Changing a minibinder against the formaldehyde-activating enzyme GFA

The surface covered by the binder was a patch of strands and flanking loops on the glutathione-dependent formaldehyde-activating enzyme GFA from Alphaproteobacteria. It offered aromatic and aliphatic side chains interspersed with charged ones, and the 69-residue helical binder met it mainly through its fourth helix.

Target sequence: MYETITGTENKYFDGGCHCGAVRFRLIGPLTPLLICHCDDCRRISGTSWAATSVPDHCFKITSSSDALRWYDSSSWAKRGFCNVCGSCMFYSMNGEGRISIAPGVLDDNDMLRVRGQIFAISHPLWCKPDPDVPHLDDFFKP

Starting binder: GSSAVLSPEIVEELKRLLDEKDFQGVRAYVEEEGVSAAGLLNFADENEFDMQNKHFLQKLIIDLEYAEQ

Predicted structure:
């Protein structure tokens, strides 16, 4: 099971893009943050990508605009962003049944803490993994 | 089980589930069999996976490490 943040069960967490054209709601519990240092995350967001996660059925778009766009960043993942202001908000891996949300687009994100870091070997020199947070590099890489 | 060396039966089932992209099944099986973060890391380091499976396994290992303290 995913580890979750105590005290977020059965609570709503609202958020949205910078311009307000995309709004959404999460139903807790929320996972602690995972930071990804892979090249895809860096090209999409401009830096490492931090995210909390919920099951798909715990995520709902609440705005009426059609500003949300999905970009197929690979054959197995897509990224959700606002086409008006460019906010990079969501990540979805095909087949996982979950959606990942950047903490910066939640209205209240002070309860979130980083649980770990992945693909840490892929970090550029200017974006070093936090040494106080557990990390994995890559598997089976020559 | 807390062994870092996974039985051949567990290894074969993990491979089967990952080949099918049954990620919810992988999580359930790991929990059911009591696979440790160290055991799953050894499994992941000893086998080859596509990038989707690597991405999933990295998240799962971190989740297990966090749960184990």
């Amino acid at each position: 099971m995913y580890e979750t943040i105590t005290g977020t069960e059965n609570k709503y967490f609202d958020g949205g893009c910078h311009c307000g054209a995309v709004r959404f709601r999460l139903i807790g519990p929320l996972t602690p943050l995972l930071i990804c240092h892979c090249d895809d995350c860096r090209r999409i967001s401009g830096t490492s990508w931090a995210a909390t996660s919920v099951p798909d059925h715990c995520f709902k778009i609440t705005s009426s605009s059609d500003a949300l766009r999905w970009y197929d960043s690979s054959s197995w993942a897509k990224r959700g962003f606002c086409n008006v202001c460019g906010s990079c908000m969501f990540y979805s891996m095909n087949g996982e049944g979950r959606i990942s949300i950047a903490p910066g687009v939640l209205d209240d994100n002070d309860m979130l803490r980083v649980r770990g870091q992945i693909f840490a070997i892929s970090h550029p020199l200017w974006c070093k993994p936090d040494p106080d947070v557990p990390h994995l590099d890559d598997f089976f890489k020559p | 089980g807390s062994s870092a060396v996974l039985s051949p039966e567990i290894v074969e089932e993990l491979k089967r589930l990952l080949d099918e992209k049954d990620f919810q099944g992988v999580r359930a099986y790991v929990e059911e069999e009591g696979v440790s973060a160290a055991g799953l890391l050894n499994f992941a380091d000893e086998n080859e996976f596509d990038m989707q499976n690597k991405h999933f396994l990295q998240k799962l290992i971190i989740d297990l490490e966090y749960a184990e303290q």

All structures and binding outcomes were computed, not measured. Each design was made from, and compared with, the best one so far, called the template.

In the F23E design, predicted recognition of the target was poorer than in the template. F23, in the binder's second helix, had rested against target M93. Glutamate gave up that hydrophobic contact and brought a negative charge near target E96, which probably added repulsion. Binder Q52 also lost its hold on target M93 and the backbone of N94.

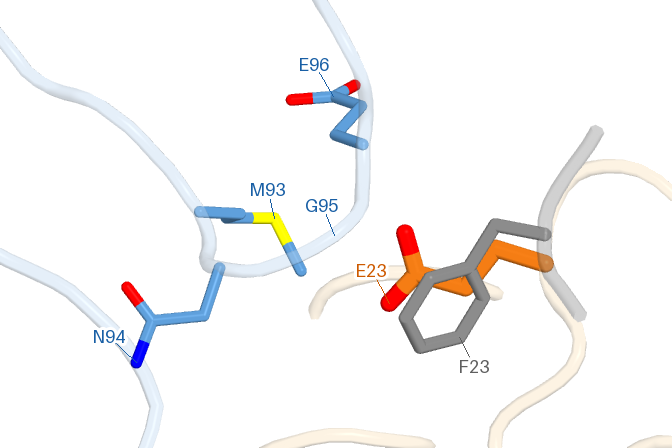
F23E near target M93 and E96, with the old side chain gray, the new one orange and target residues blue. The close-ups each come from a single predicted structure, whose polar contacts are dashed; a bond that most other predictions lack is treated as absent in the text.

K21F+F23N+E65D was predicted to weaken binding. Binder N23 only grazed target M93 and E96, while positions 21 and 65 had little contact before or after. Binder Q52 again lost target M93, and L41 and M51 lost packing as well. Asparagine is uncharged, so the loss of the ring may have mattered in both replacements of F23, although the accompanying changes left this uncertain.

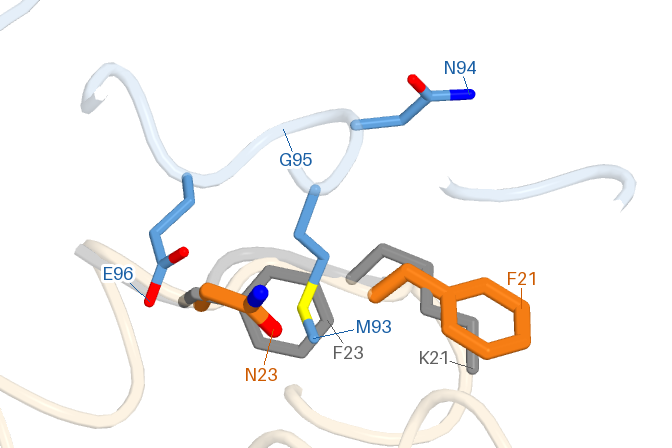
F23N and K21F with target M93, N94, G95 and E96.

According to the prediction, the E31R+E48D+L57A design bound about as well as the template. Binder R31 lay more fully against target M1, and loop residue 48 shifted from target F140 to K141. In the fourth helix, A57 still reached target F139, suggesting that the bulk of leucine was dispensable there. The template was kept.

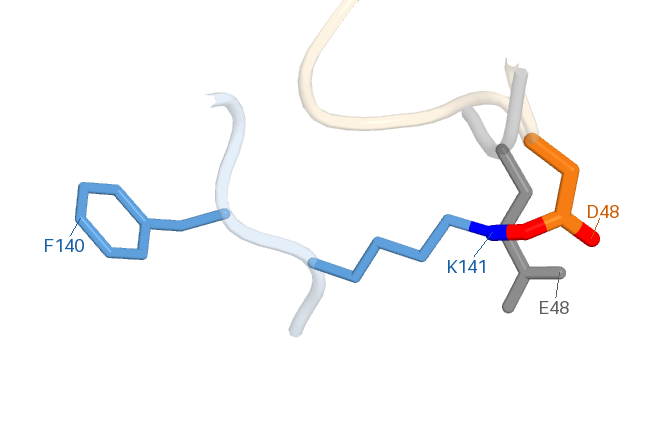
E48D with target F140 and K141.

A44L+E48D+D63E made for an essentially unchanged binder in the model. Binder L44 only brushed target F139, where alanine had fitted closely, and D48 had no lasting partner. Position 63 traded its salt bridge with target R115 for contact with Y2. Binder K54 lost its salt bridge to target D138, but R27 gained one to target E96, so gains may have offset losses.

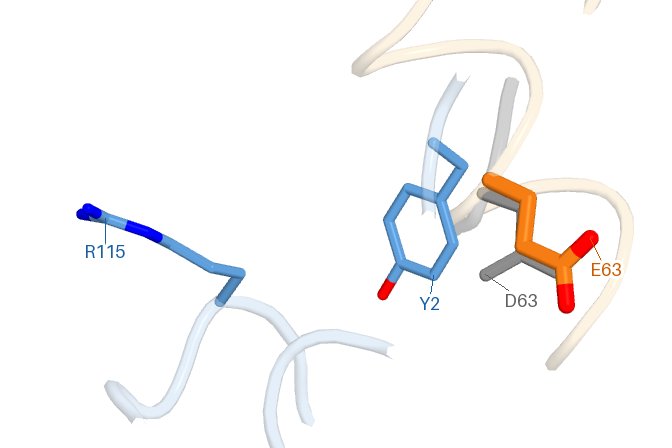
D63E with target Y2 and R115.

For K54L+D63I, the likely result was worse binding. In the fourth helix, K54 had paired with target D138 and hydrogen bonded to the backbone of F139, while binder D63 had paired with target R115. The hydrophobic replacements touched target F140 and Y2, respectively, but could form none of those bonds. Nonpolar contact was apparently a poor substitute, though neither change was tested alone.

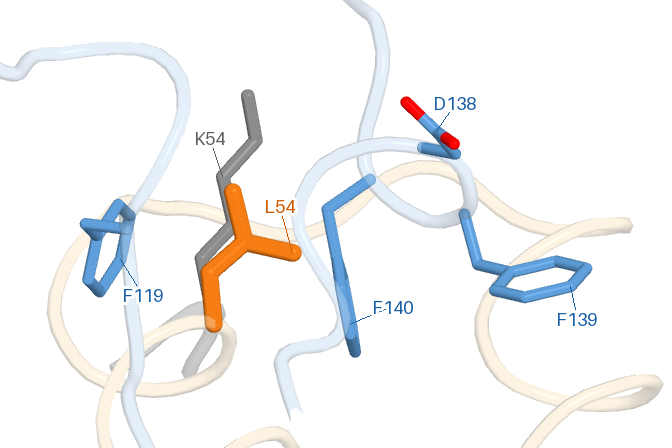
K54L with target D138, F139 and F140.

With E31A+M51F+K54R, computed recognition was about equal to that of the template. Binder A31 gave up a marginal contact with target M1. F51, in the fourth helix, kept methionine's contacts with target W76 and F119 and added C38. Binder R54 preserved the positive charge and the salt bridge to target D138. These changes largely conserved the existing chemistry, and none was carried forward from this design.

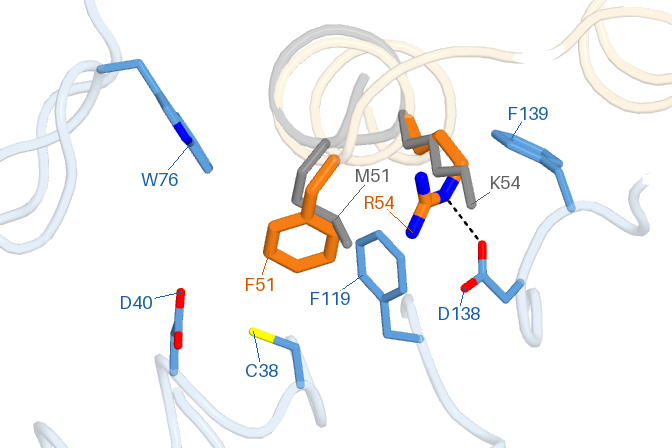
K54R and M51F with target C38, W76, F119, D138 and F139.

The calculations indicated that D19E+K54R+H55R strengthened binding. Binder position 19 stayed clear of the target, and R54 again paired with target D138. H55, in the fourth helix, had touched target W76 and F119. Arginine extended this to C36, Y91 and M93 and hydrogen bonded to Y91, despite approaching the like charge of target R79. Its long chain suits aromatic surroundings, making H55R the likeliest contributor, although it was not isolated. This design became the template.

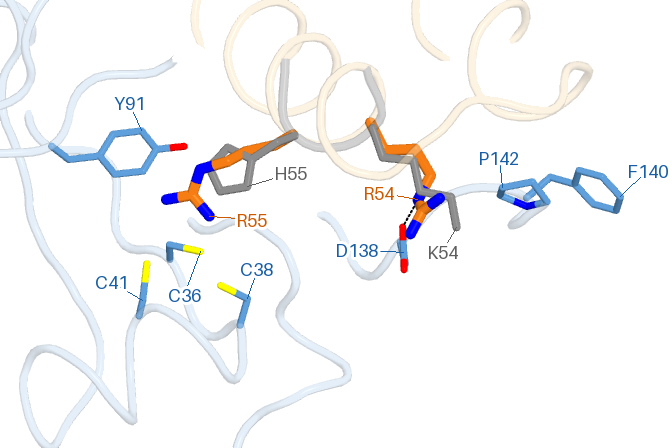
H55R and K54R with target C36, Y91, D138 and F140.

The R27F+D45N+L57Y design was predicted to bind worse than the new template. R27, in the binder's second helix, had formed a salt bridge with target E96 in that template, whereas phenylalanine lay against target M1 and Y2. Binder N45 remained peripheral, and Y57 met target F139 as leucine had. Binder Q58 lost its hydrogen bond to the backbone of target D137. The lost polar bonds may have outweighed the added aromatic surface.

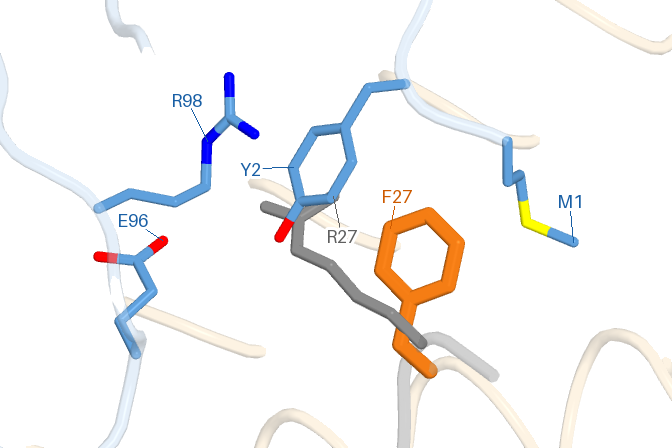
R27F with target M1, Y2, E96 and R98.

E48R+K59D made for a better predicted binder. Loop residue R48 settled against target F140, where glutamate had merely skimmed K141 and P142. In the fourth helix, reversing the charge at 59 preserved contact with target L34 but replaced a salt bridge to E96 with a salt bridge and a backbone hydrogen bond to R115. Together, these gains apparently outweighed the nearness of binder D59 to the acidic target E96. Both changes entered the template.

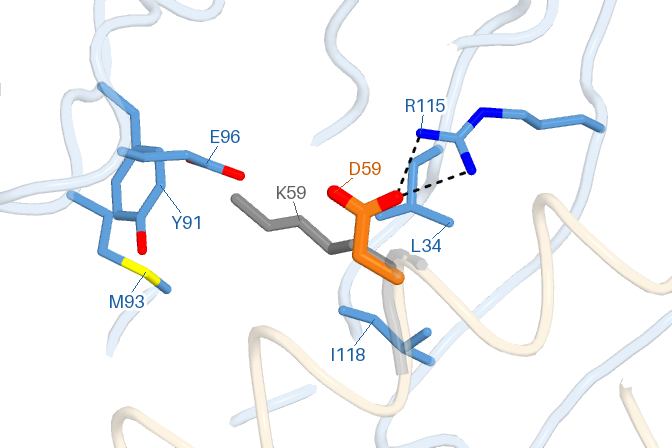
K59D with target L34, E96 and R115.

For D63E alone, the forecast was far worse binding. Binder D63 had paired with target R115 while touching E3 and hydrogen bonding to its backbone. With glutamate, the model found no reliable arrangement of the complex, so the new contacts were unknown. The same change had been tolerated earlier alongside others, which suggested that side-chain length was critical in this particular template, perhaps because binder D59 now shared target R115.

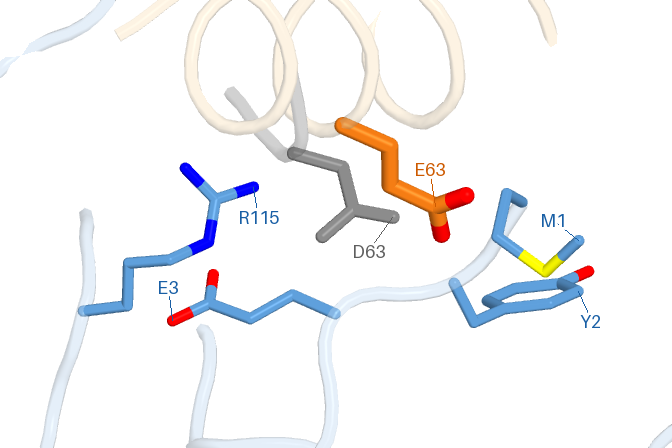
D63E with target M1, Y2, E3 and R115.

In the E31I+R55I design, predicted recognition was far poorer than in the template. Binder I31 touched target M1 just as glutamate had. I55 retained target W76, M93 and F119 but lost C36 and Y91, plausibly because a short, branched side chain lacks arginine's reach. Binder Q24 also lost its hydrogen bond to the backbone of target E96. The decline could not be assigned to either change alone.

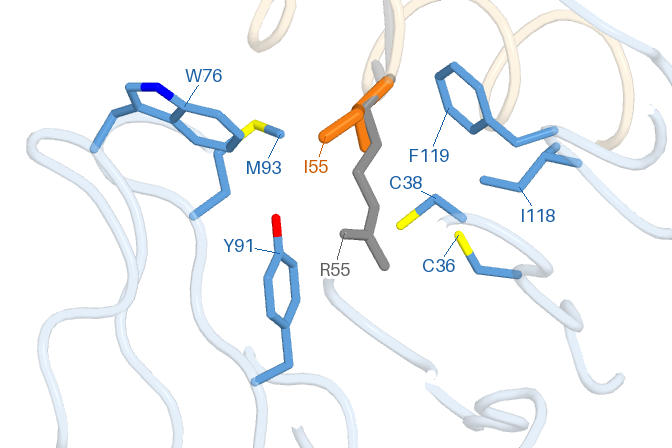
R55I with target C36, W76, Y91, M93 and F119.

R55H+Q58M was expected to weaken binding. Histidine reduced binder position 55 to its original partners, target W76 and F119. Q58, central to the fourth helix, had lain among target I118, F119, L136 and F139 while hydrogen bonding to the backbones of F119 and D137. Methionine kept the packing but, lacking an amide, lost the hydrogen bonds. Either loss could have contributed.

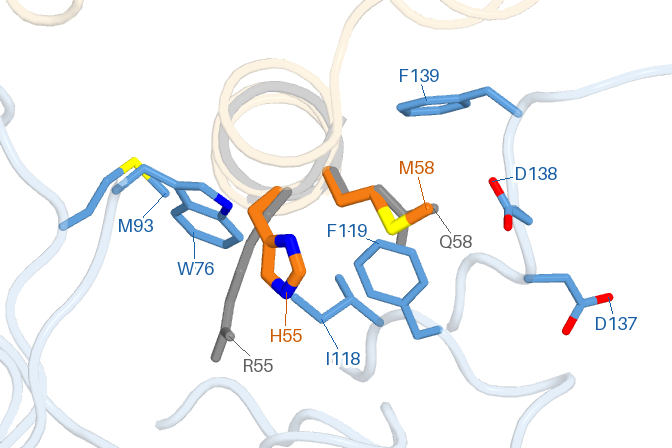
Q58M and R55H with target W76, I118, F119, D137 and F139.

According to the model, R48E+R54K+R55H bound worse than the template. These changes restored three starting residues. Binder E48 let go of target F140, K54 touched target F139 without pairing with D138, and H55 again covered less surface. The result supported the arginines as a group without separating their contributions.

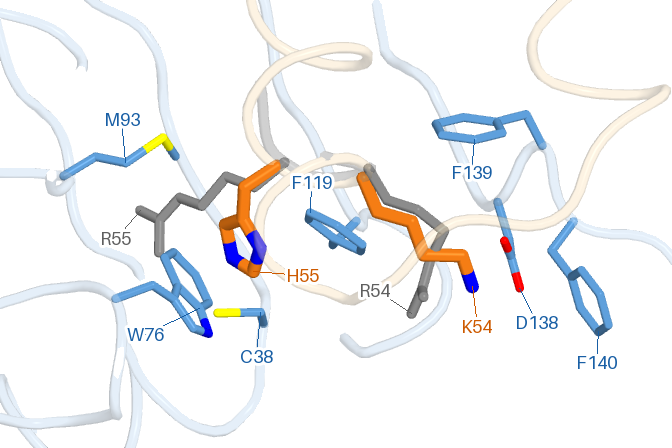
R55H and R54K with target W76, M93, F119, D138 and F139.

E65M made for a better binder in the prediction. This position, late in the fourth helix, only grazed the target, at L136 before and P134 afterward. Elsewhere, binder M51 gained target C38, and Q58 lost its bond to the backbone of target D137. These contacts did not explain the gain, though removing a charge beside nonpolar residues may have helped. E65M joined the template.

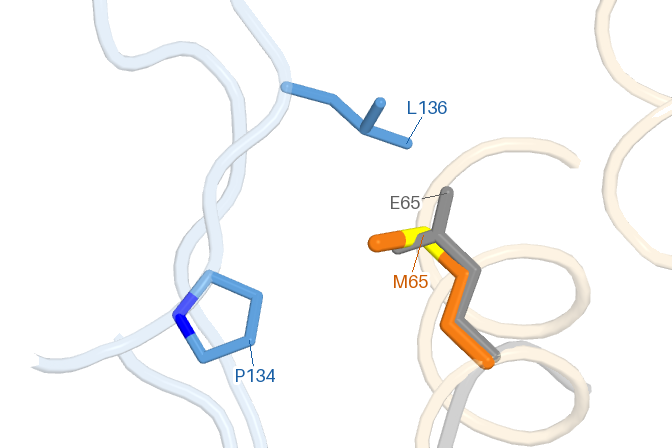
E65M with target P134 and L136.

For Q58W, the likely outcome was far worse binding. Tryptophan touched the same target residues, I118, F119, L136 and F139, but lost the hydrogen bond to the backbone of F119. Binder Q24 and R48 also lost contacts, suggesting that the large ring disturbed the wider fit. As with methionine, a more hydrophobic residue seemed unable to replace the glutamine amide.

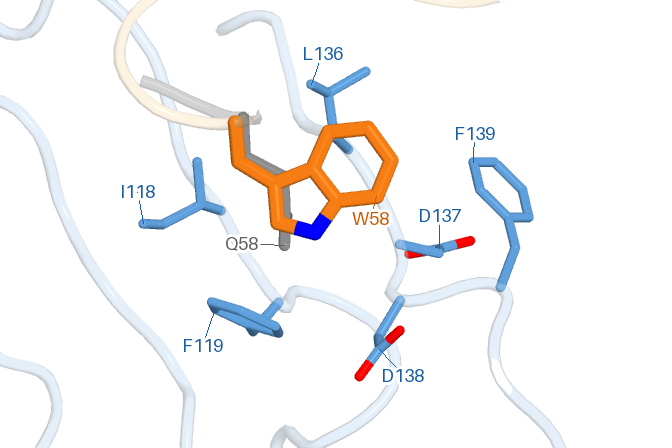
Q58W with target I118, F119, L136 and F139.

With E31I+N47Y, computed recognition was far poorer than in the template. Binder I31 still touched target M1, while loop residue 47 went from a faint contact with target F140 to no persistent one. Binder R48 and R54 lost target K141, and M51 lost target C38. The local contacts did little to explain so large a decline. E31I had now appeared in two much poorer designs, casting suspicion on it, perhaps because β-branched residues suit helices poorly.

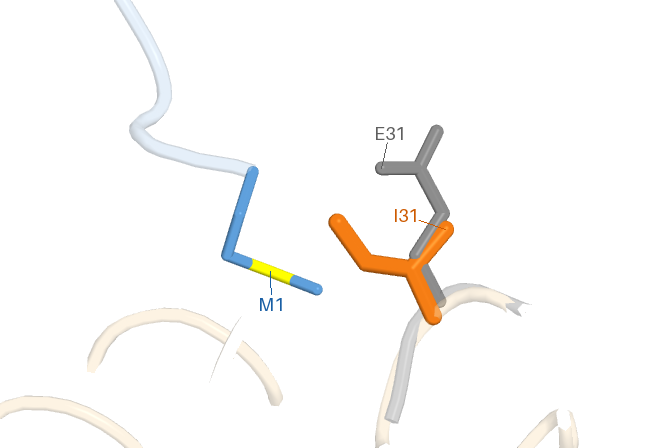
E31I with target M1.

The best design overall carried D19E+E48R+K54R+H55R+K59D+E65M. It was predicted to bind far better than the starting binder, with a confidently modelled interface.

Final binder: GSSAVLSPEIVEELKRLLEEKDFQGVRAYVEEEGVSAAGLLNFADENRFDMQNRRFLQDLIIDLMYAEQ

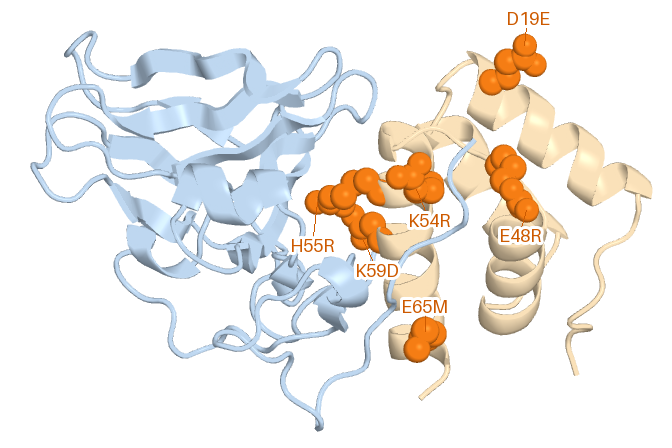
The final complex, with the target pale blue, the binder pale orange and side chains that differ from the start shown as orange spheres.

For this target, the predictions favored a fourth helix that combined hydrophobic packing with well-placed polar groups. Glutamine at binder position 58 bonded to the backbone of target F119, and a long arginine at 55 lay across target W76, M93, I118 and F119. Binder M51, I61, I62 and Y66 supplied nonpolar contact around them, though the last three were never varied. The preferred charges were arginine at binder position 54 for target D138, and short aspartates at 59 and 63 for target R115. Toward the edges, the predictions favored binder F23 against target M93, R27 near target Y2, R48 along target F140 to P142, and methionine at 65.

They argued most clearly against an acid at binder position 23, tryptophan at 58 and, in the improved template, a longer acid at 63. On evidence from combined changes only, they also discouraged shorter residues at 55, isoleucine at 31, and hydrophobic replacements for the charges at 27, 54 and 63.